# Computed mutational analysis of an antibody Fv against a bacterial HTH cro/C1-type domain

The target was an HTH cro/C1-type domain-containing protein from Eubacteriales, a member of a fold family best known for binding DNA. The binder was an antibody Fv, a paired VH and VL.

Target sequence: METITTGKRLKALREDRGLSQSQLAKKADINSRVLQTYEQDDRDIAGAKLKTLLKVCVALECRLEDIVTDDETLALIAAYNRR

Starting Fv sequence: VH: QVQLPESGPRLVKPSETLSLTCSVSGESISNSLINWTWIRQHPGKGLEWIGNIRYSGNAKYSPSLKTRLTISIDTSKNQFYLRLNSATAADTAVYYCARQRLVFLKIYGYAHIMDVWGQGTTVTVSS VL: DIVMTQSPLSLPVTPGEPASISCRSSQSLLDDDGVNRLDWYLQKPGQSPQLLIYLASIRASGVPDRFSGSGSGTYFTLKISRVEAEDVGVYYCMQSIDLLRTFGQGTKVEIK

Predicted starting complex, target first:
Amino acid sequence: METITTGKRLKALREDRGLSQSQLAKKADINSRVLQTYEQDDRDIAGAKLKTLLKVCVALECRLEDIVTDDETLALIAAYNRR
Amino acid sequence: QVQLPESGPRLVKPSETLSLTCSVSGESISNSLINWTWIRQHPGKGLEWIGNIRYSGNAKYSPSLKTRLTISIDTSKNQFYLRLNSATAADTAVYYCARQRLVFLKIYGYAHIMDVWGQGTTVTVSS
Amino acid sequence: DIVMTQSPLSLPVTPGEPASISCRSSQSLLDDDGVNRLDWYLQKPGQSPQLLIYLASIRASGVPDRFSGSGSGTYFTLKISRVEAEDVGVYYCMQSIDLLRTFGQGTKVEIK
């Protein structure tokens, strides 16, 4: 069912907000080259430090489940939200 | 069934403020993948994108209207709003609200589609 | 602003015959992933616009396969292989490459 990568989701959200990679990196207070590796799927942002992932989601005004694609992590997010 | 009824005064006097409400039913307005959009259509003419807003309150405006235009959102009422100051006869149009949704696709990656539209409300700016 | 220009502006058709509408943009609609950000909408008489085609060639849900879109860059075409009476209305192209969306002027399709 789901086939789009975390990198593609990240890029889609960034472009929807009208942000360049450098603008998002600045807004999220993360390294611009690291952001590029996430968008290119060289590194999976779902495996980044929690703070890094949250900084990106805050900057994009999005939820974790908008970026994360794997079923196990999505199930954990859903369980966490039910608390 | 998602529906986007528009409401507001049908007649506005020149120099006054045009104010419209879009009531979102069938889903929460608090959706990070949606840009809640206003579009208008002048009599006998085509469609004009006016602006949009995200649930966070972040809005974008058409450059031609930016100085007079405010789009706002009230997530507790599941509504978003159009306010256009200093109305003139040129603002006479049918006003639509629309849901612009970011969708993720297997082959092309993603798209931004306006897949749900309100039925439109006619606003006339006249003495 | 990206200017979208449609041709023709009026298209009288006979049911059962093909129809073709073109859309030209003042700037390329091809993004850095090679995807054309061009959408088509149909506004039937007395109705709100409805999405027909997105990303130049993908039919929206429920749209009959007699509708097809093609083109790339600055020139795009919507084709109706056999026009039916329900296909009358005004067709609009819209670019979605820029956050500030712009529409073509519309092409009114009507029965001769």

Every structure and every outcome reported here was computed; none was measured in a laboratory. Binder residues carry the prefix H: (heavy chain) or L: (light chain), and residues without a prefix belong to the target. Numbering is sequential along each chain, not an antibody scheme.

The site combined helical residues, chiefly Arg9, Lys11, Ala12, Leu13, Glu15, Asp16, Arg17 and Asp66, with loop residues Glu2, Ile4, Gly18, Glu61, Cys62 and Arg63. It was therefore strongly charged, with a small nonpolar patch around Ile4, Ala12 and Leu13. In the starting model, CDR-H1 and CDR-H2 covered Asp16, Arg17, the Glu61 loop and Asp66. CDR-H3 reached the nonpolar patch through H:Leu102 and H:Phe104, while H:Tyr110 and H:His112 met Glu15 and Asp16. On the light chain, L:Asp32 and L:Asp33 paired with target lysines, and L:Leu99 lay against Gly18.

## 1. H:S32A with H:Y55L

Shown here is the binder carrying H:S32A and H:Y55L, which was predicted to underperform the parent, here the starting design. H:Ser32, in CDR-H1, had hydrogen-bonded to Asp66 and touched Cys62, while its backbone bonded to Arg17. Alanine kept the backbone bond and the Cys62 contact but lost the bond to Asp66. In CDR-H2, H:Tyr55 had made only marginal contact with Glu61, and leucine made no steady contact. The missing hydroxyl at position 32 may have contributed, but the two mutations were not separated. The parent was unchanged.

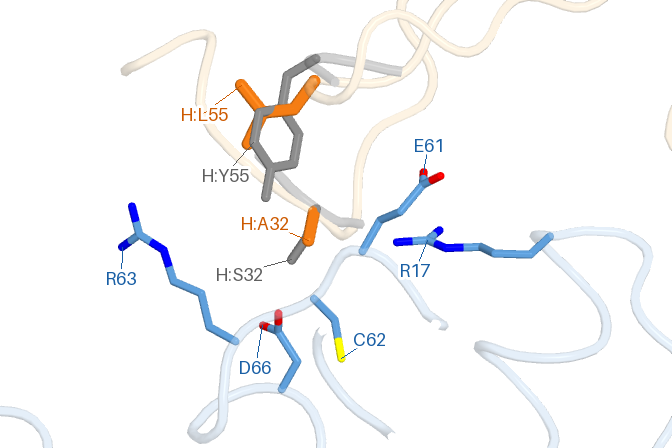
Close-up of H:S32A and H:Y55L, with the old side chains in gray, the new ones in orange and target residues Arg17, Glu61, Cys62, Arg63 and Asp66 in blue. These views use one predicted model apiece and draw its polar contacts as dashes; only those that persist from model to model count as bonds in the text.

## 2. H:R54S with H:S56D

Swapping in H:R54S and H:S56D was predicted to leave a much weaker binder of the target. Both positions lie in CDR-H2. H:Arg54 had formed a salt bridge with Glu61 and lain against Arg17, despite the like charge there; H:Ser56 had hydrogen-bonded to Glu61. The variant's modelled interface was too uncertain for its new contacts to be read. An added aspartate near Glu61 would plausibly be repelled, though the pair leaves each mutation's share unknown. The parent stayed as it was.

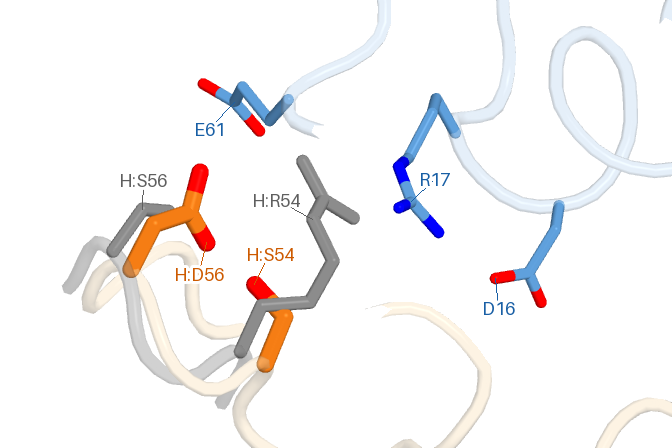
Close-up of H:R54S and H:S56D, with target residues Asp16, Arg17 and Glu61.

## 3. H:N58T

The affinity conferred by H:N58T was predicted to exceed that of the parent. H:Asn58, in CDR-H2, had only grazed Glu61. Threonine formed a hydrogen bond to the same residue, and this new polar contact with an acidic side chain is the likely source of the gain. H:N58T was carried forward, and the design containing it became the parent.

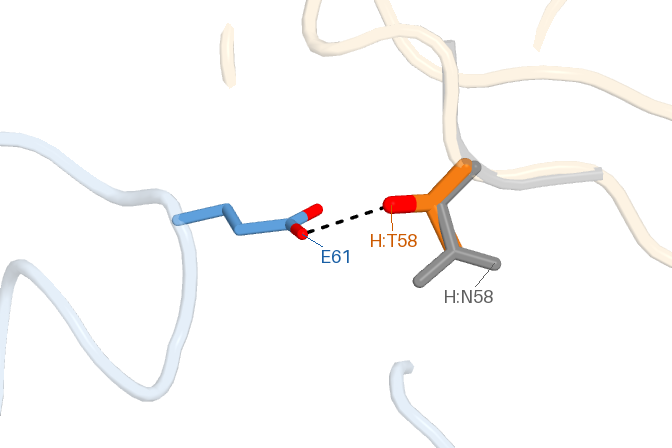
Close-up of H:N58T, with target residue Glu61.

## 4. H:R54E

For variant H:R54E, target affinity was predicted to be far lower than the parent's. H:Arg54 had bridged to Glu61 while sitting beside the like-charged Arg17. Glutamate reversed the arrangement: it formed a salt bridge with Arg17 and still lay against it, but placed a negative charge close to Glu61. Repulsion from Glu61 probably outweighed the new attraction. The mutation was not kept.

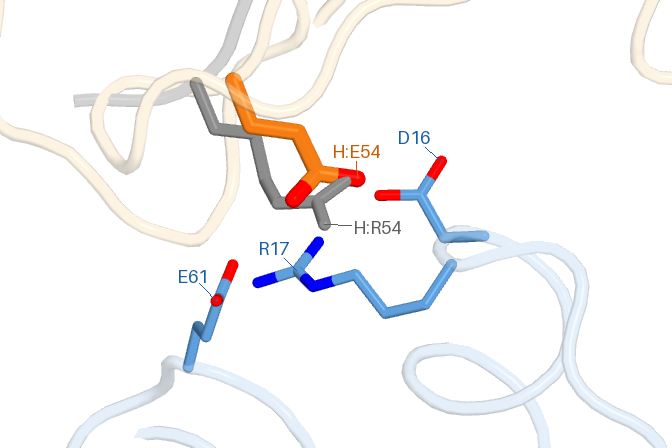
Close-up of H:R54E, with target residues Asp16, Arg17 and Glu61.

## 5. H:S32W

In mutant H:S32W, target binding was predicted to be greatly diminished. The backbone bond from position 32 to Arg17 survived, and the large indole ring spread over Glu61, Cys62 and Arg63. The serine's hydrogen bond to Asp66 was lost. Extra contact area evidently did not compensate in the prediction, perhaps because so bulky a side chain suits a place held by a small polar one poorly. The parent remained in place.

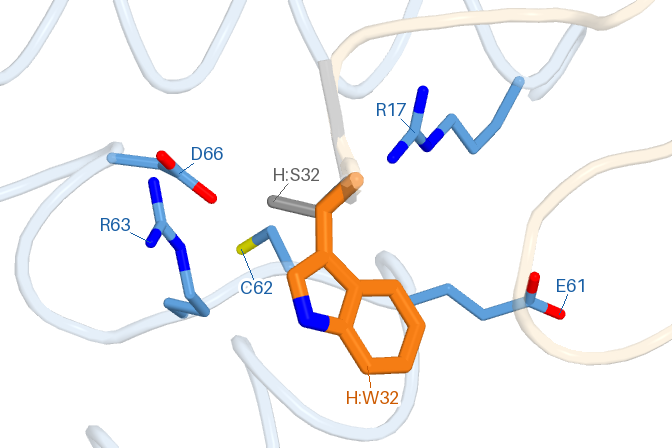
Close-up of H:S32W, with target residues Arg17, Glu61, Cys62, Arg63 and Asp66.

## 6. H:K106Q

Shown here is the binder carrying H:K106Q, which was predicted to match the parent in binding the target. H:Lys106, in CDR-H3, had rested against Thr3 near the target's N-terminus. Glutamine shifted that contact to Met1. One peripheral contact replaced another, and the lysine's charge had no modelled partner to lose, which is consistent with the neutral result. The mutation was not carried forward.

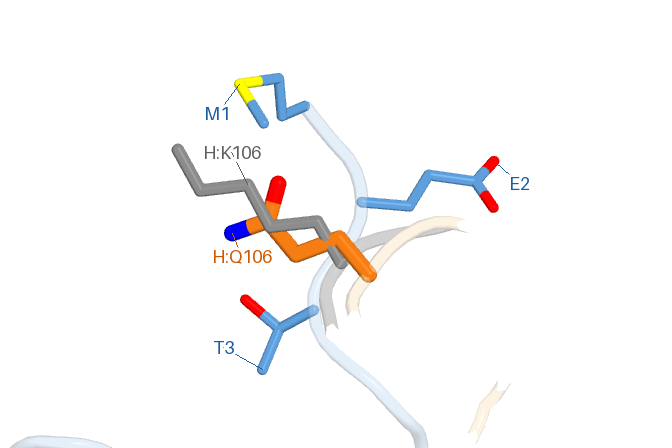
Close-up of H:K106Q, with target residues Met1, Glu2 and Thr3.

## 7. H:R54F

Swapping in H:R54F was predicted to leave an equally good binder of the target. Phenylalanine gave up the salt bridge to Glu61 but also removed the like charge beside Arg17, and its ring lay against both residues. Nearby, H:Ser56 lost its packing against Glu61 and H:Thr58 lost its hydrogen bond to it. The new nonpolar contact may have been offset by these neighboring losses. The parent still carried H:Arg54.

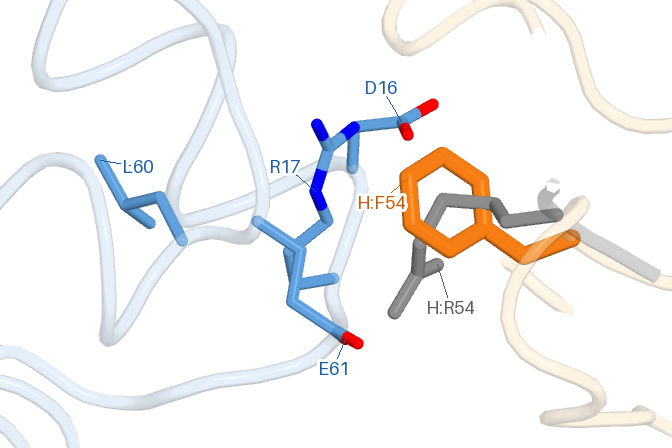
Close-up of H:R54F, with target residues Asp16, Arg17, Leu60 and Glu61.

## 8. H:N31M with H:Y110L

The affinity conferred by H:N31M and H:Y110L was predicted to trail far behind that of the parent. H:Asn31, in CDR-H1, had no steady target contact, and neither did methionine. In CDR-H3, H:Tyr110 had touched Ala12 and hydrogen-bonded to Glu15; leucine kept only the Ala12 contact. H:Leu102 also moved from Ala12 and Leu13 to Asp16, and H:His112 lost its packing against Asp16. Losing the tyrosine's polar group is a plausible cause, but the paired mutations were never tested apart. The parent was retained.

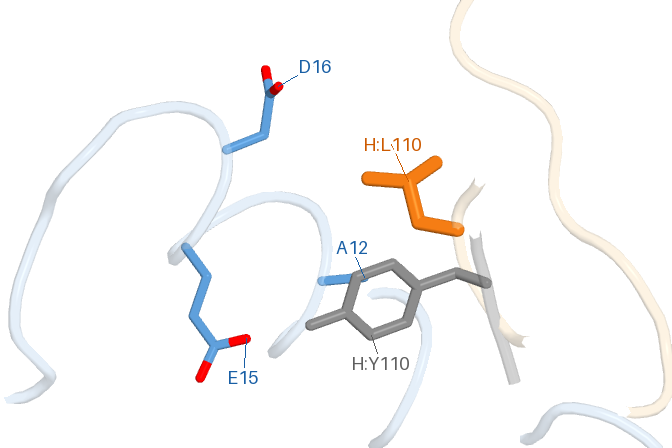
Close-up of H:Y110L, with target residues Ala12, Glu15 and Asp16.

## 9. H:R54L

For variant H:R54L, target affinity was predicted to be higher than the parent's. Leucine replaced the arginine's mixed charge contacts with packing against both Arg17 and Glu61. Around it, H:Ser30 gained a hydrogen bond to Arg63, H:Tyr55 settled against Glu61, and H:Leu102 reached Asp16. An uncharged side chain avoids repulsion from either target residue, which probably helped. H:R54L joined H:N58T in the new parent.

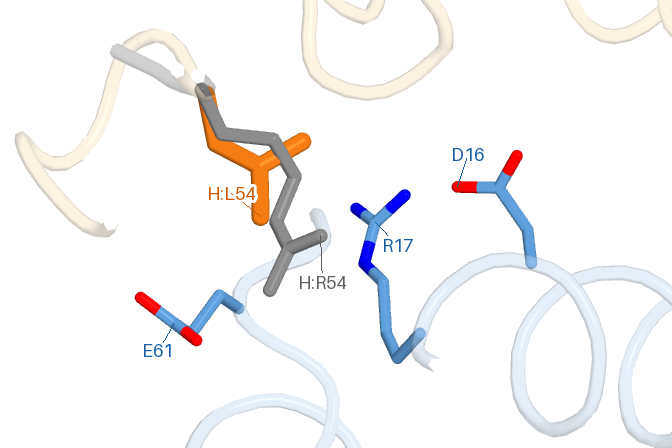
Close-up of H:R54L, with target residues Asp16, Arg17 and Glu61.

## 10. H:Y55K with L:D33N

In mutant H:Y55K with L:D33N, target binding was predicted to be diminished. H:Tyr55 had lain against Glu61 and Arg63; lysine lost both contacts and brought its positive charge close to Arg63. In CDR-L1, L:Asp33 had formed a salt bridge with Lys11, which asparagine reduced to a hydrogen bond. H:Ser30 also lost its bond to Arg63. Both replacements were electrostatically less favorable, but their contributions could not be divided. Neither was kept.

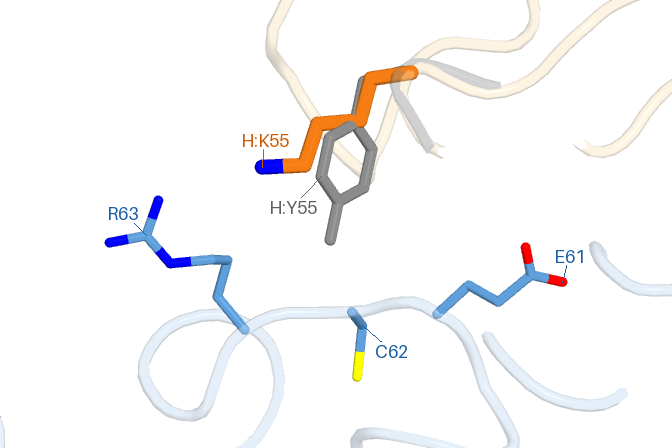
Close-up of H:Y55K, with target residues Glu61, Cys62 and Arg63.

## 11. H:S32Y with H:L102P

Shown here is the binder carrying H:S32Y and H:L102P, which was predicted to fall far short of the parent in binding the target. H:Ser32 had held Asp66 and Cys62, with its backbone on Arg17, and H:Leu102 had covered Ala12, Leu13 and Asp16. Neither replacement could be placed reliably in the model, so the contacts do not explain the result. Proline may have disturbed the CDR-H3 loop, but tyrosine could equally be at fault. The parent did not change.

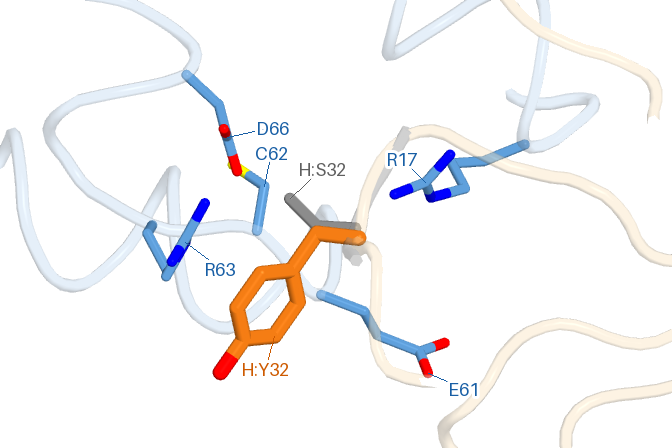
Close-up of H:S32Y, with target residues Arg17, Glu61, Cys62, Arg63 and Asp66.

## 12. H:N35K

Swapping in H:N35K was predicted to leave an equally good binder of the target. H:Asn35, in CDR-H1, had hydrogen-bonded to Asp16. Lysine formed a salt bridge with Asp16, packed against it and hydrogen-bonded to its backbone. The charge was complementary, yet the richer contacts brought no predicted gain; the cost of burying a charged group may have cancelled it. The parent kept H:Asn35.

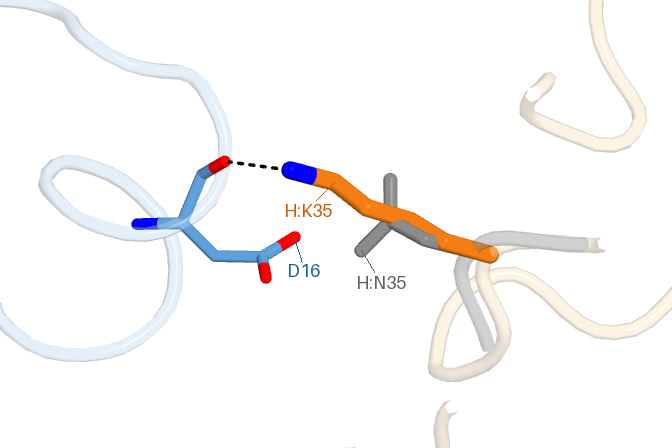
Close-up of H:N35K, with target residue Asp16.

## 13. H:Y55Q with H:K106W

The affinity conferred by H:Y55Q and H:K106W was predicted to trail that of the parent. H:Tyr55 had lain against Glu61 and Arg63, whereas glutamine found no steady contact. H:Lys106, then resting against Glu2, became a tryptophan that only brushed Ile4. H:Ser30 lost its bond to Arg63, H:Leu102 its contact with Asp16, and H:Phe104 its contact with Ala12, while L:Asp33 gained a salt bridge with Lys8. Loss of the tyrosine's aromatic surface may have mattered, but the pair was not resolved. The parent was unchanged.

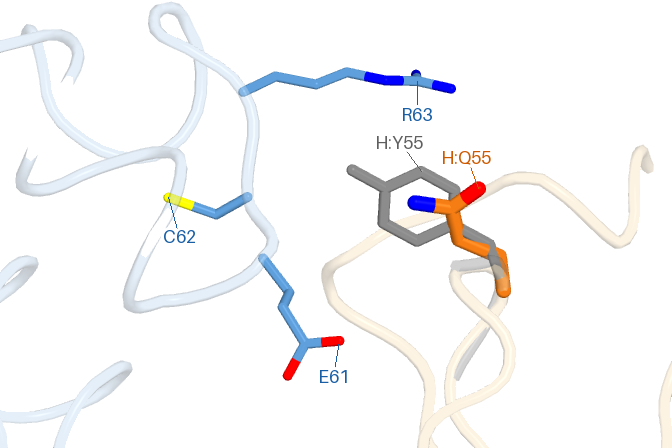
Close-up of H:Y55Q, with target residues Glu61, Cys62 and Arg63.

## 14. H:I107E with L:I58N

For variant H:I107E with L:I58N, target affinity was predicted to be higher than the parent's. H:Ile107 lies in CDR-H3 and L:Ile58 in CDR-L2. Neither isoleucine had a steady target contact, and neither did its polar replacement. The contacts therefore do not explain the gain, nor show which mutation produced it. Both were carried forward together, alongside H:N58T and H:R54L.

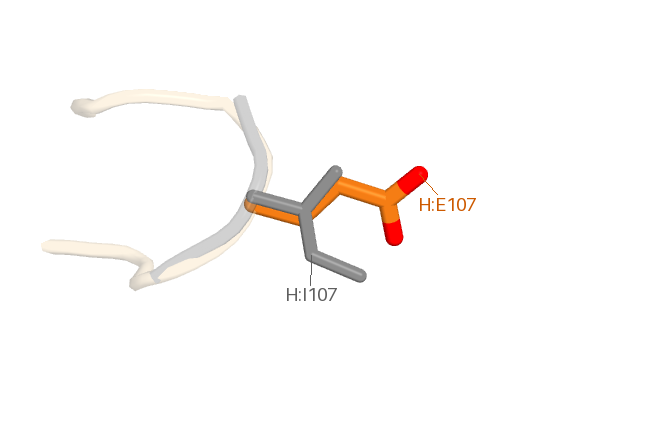
Close-up of H:I107E, with no target residue close enough to be drawn.

## 15. H:F104N

In mutant H:F104N, target binding was predicted to be greatly diminished. H:Phe104, in CDR-H3, had covered Ile4, Arg9 and Ala12. Asparagine touched only Ile4. H:Leu102 also lost its contact with Asp16, although H:His112 gained one there. A small polar side chain is a poor substitute for an aromatic ring on a partly nonpolar patch, which probably accounts for much of the loss. The parent kept H:Phe104.

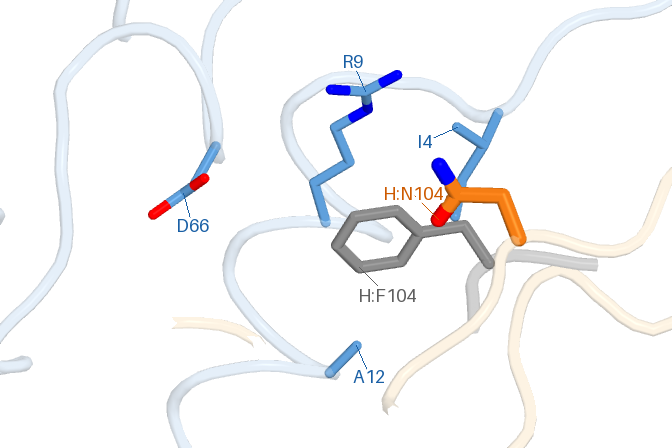
Close-up of H:F104N, with target residues Ile4, Arg9, Ala12 and Asp66.

## 16. H:N31S

Shown here is the binder carrying H:N31S, which was predicted to match the parent in binding the target. Asparagine and serine alike only skimmed Arg63. H:Ser30 lost its hydrogen bond to Arg63, while the side chain of H:Tyr55 gained one to the backbone of Glu61. These small changes may have balanced. The mutation was not adopted.

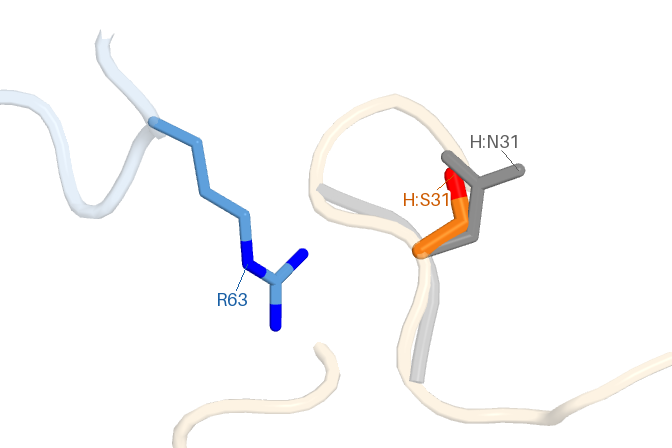
Close-up of H:N31S, with target residue Arg63.

## Final design

The best design overall was the parent from variant 14, carrying H:N58T, H:R54L, H:I107E and L:I58N. It was predicted to bind far better than the starting design, and its modelled interface was confident.

Final Fv sequence: VH: QVQLPESGPRLVKPSETLSLTCSVSGESISNSLINWTWIRQHPGKGLEWIGNILYSGTAKYSPSLKTRLTISIDTSKNQFYLRLNSATAADTAVYYCARQRLVFLKEYGYAHIMDVWGQGTTVTVSS VL: DIVMTQSPLSLPVTPGEPASISCRSSQSLLDDDGVNRLDWYLQKPGQSPQLLIYLASNRASGVPDRFSGSGSGTYFTLKISRVEAEDVGVYYCMQSIDLLRTFGQGTKVEIK

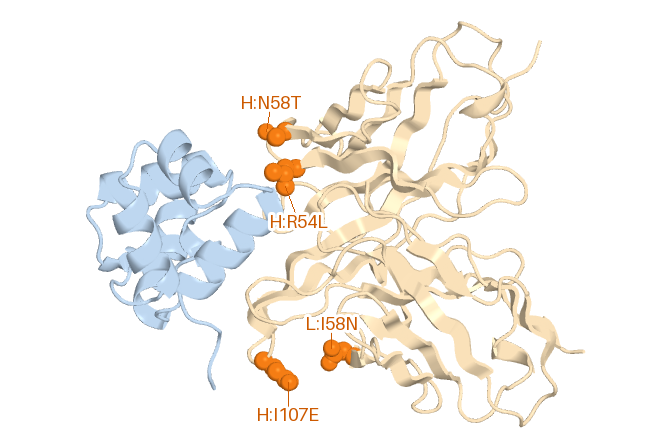
The whole final complex, with the target in pale blue, the binder in pale orange and the side chains that differ from the start as orange spheres.

## What this target favors in a binder

The predictions favored a CDR-H2 that meets Arg17 and Glu61 without adding negative charge. At H:54, leucine was best, phenylalanine and arginine were about equal, and glutamate was far worse. Threonine at H:58 improved on asparagine, probably by bonding to Glu61. Tyrosine at H:55 appears useful against Glu61 and Arg63, since leucine, lysine and glutamine all appeared in weaker variants, though always beside a second mutation.

In CDR-H1, the small hydroxyl side chain of H:Ser32 suited Asp66. Tryptophan was far worse on its own, and alanine and tyrosine appeared only in losing pairs. Opposite Asp16, H:35 accepted either asparagine or lysine.

In CDR-H3, an aromatic residue at H:104 was strongly favored over asparagine for covering Ile4, Arg9 and Ala12. H:Tyr110, which bonds to Glu15, and H:Leu102, on Ala12 and Leu13, are probably worth keeping, but both were tested only in pairs. H:106 tolerated glutamine. On the light chain, an acid at L:33 matches Lys11, again with support only from a pair.

The predictions advise against acidic side chains near Glu61, bulk at H:32 and loss of the aromatic ring at H:104. The benefit of H:I107E with L:I58N suggests that positions away from the target can also matter, for reasons the contacts do not reveal.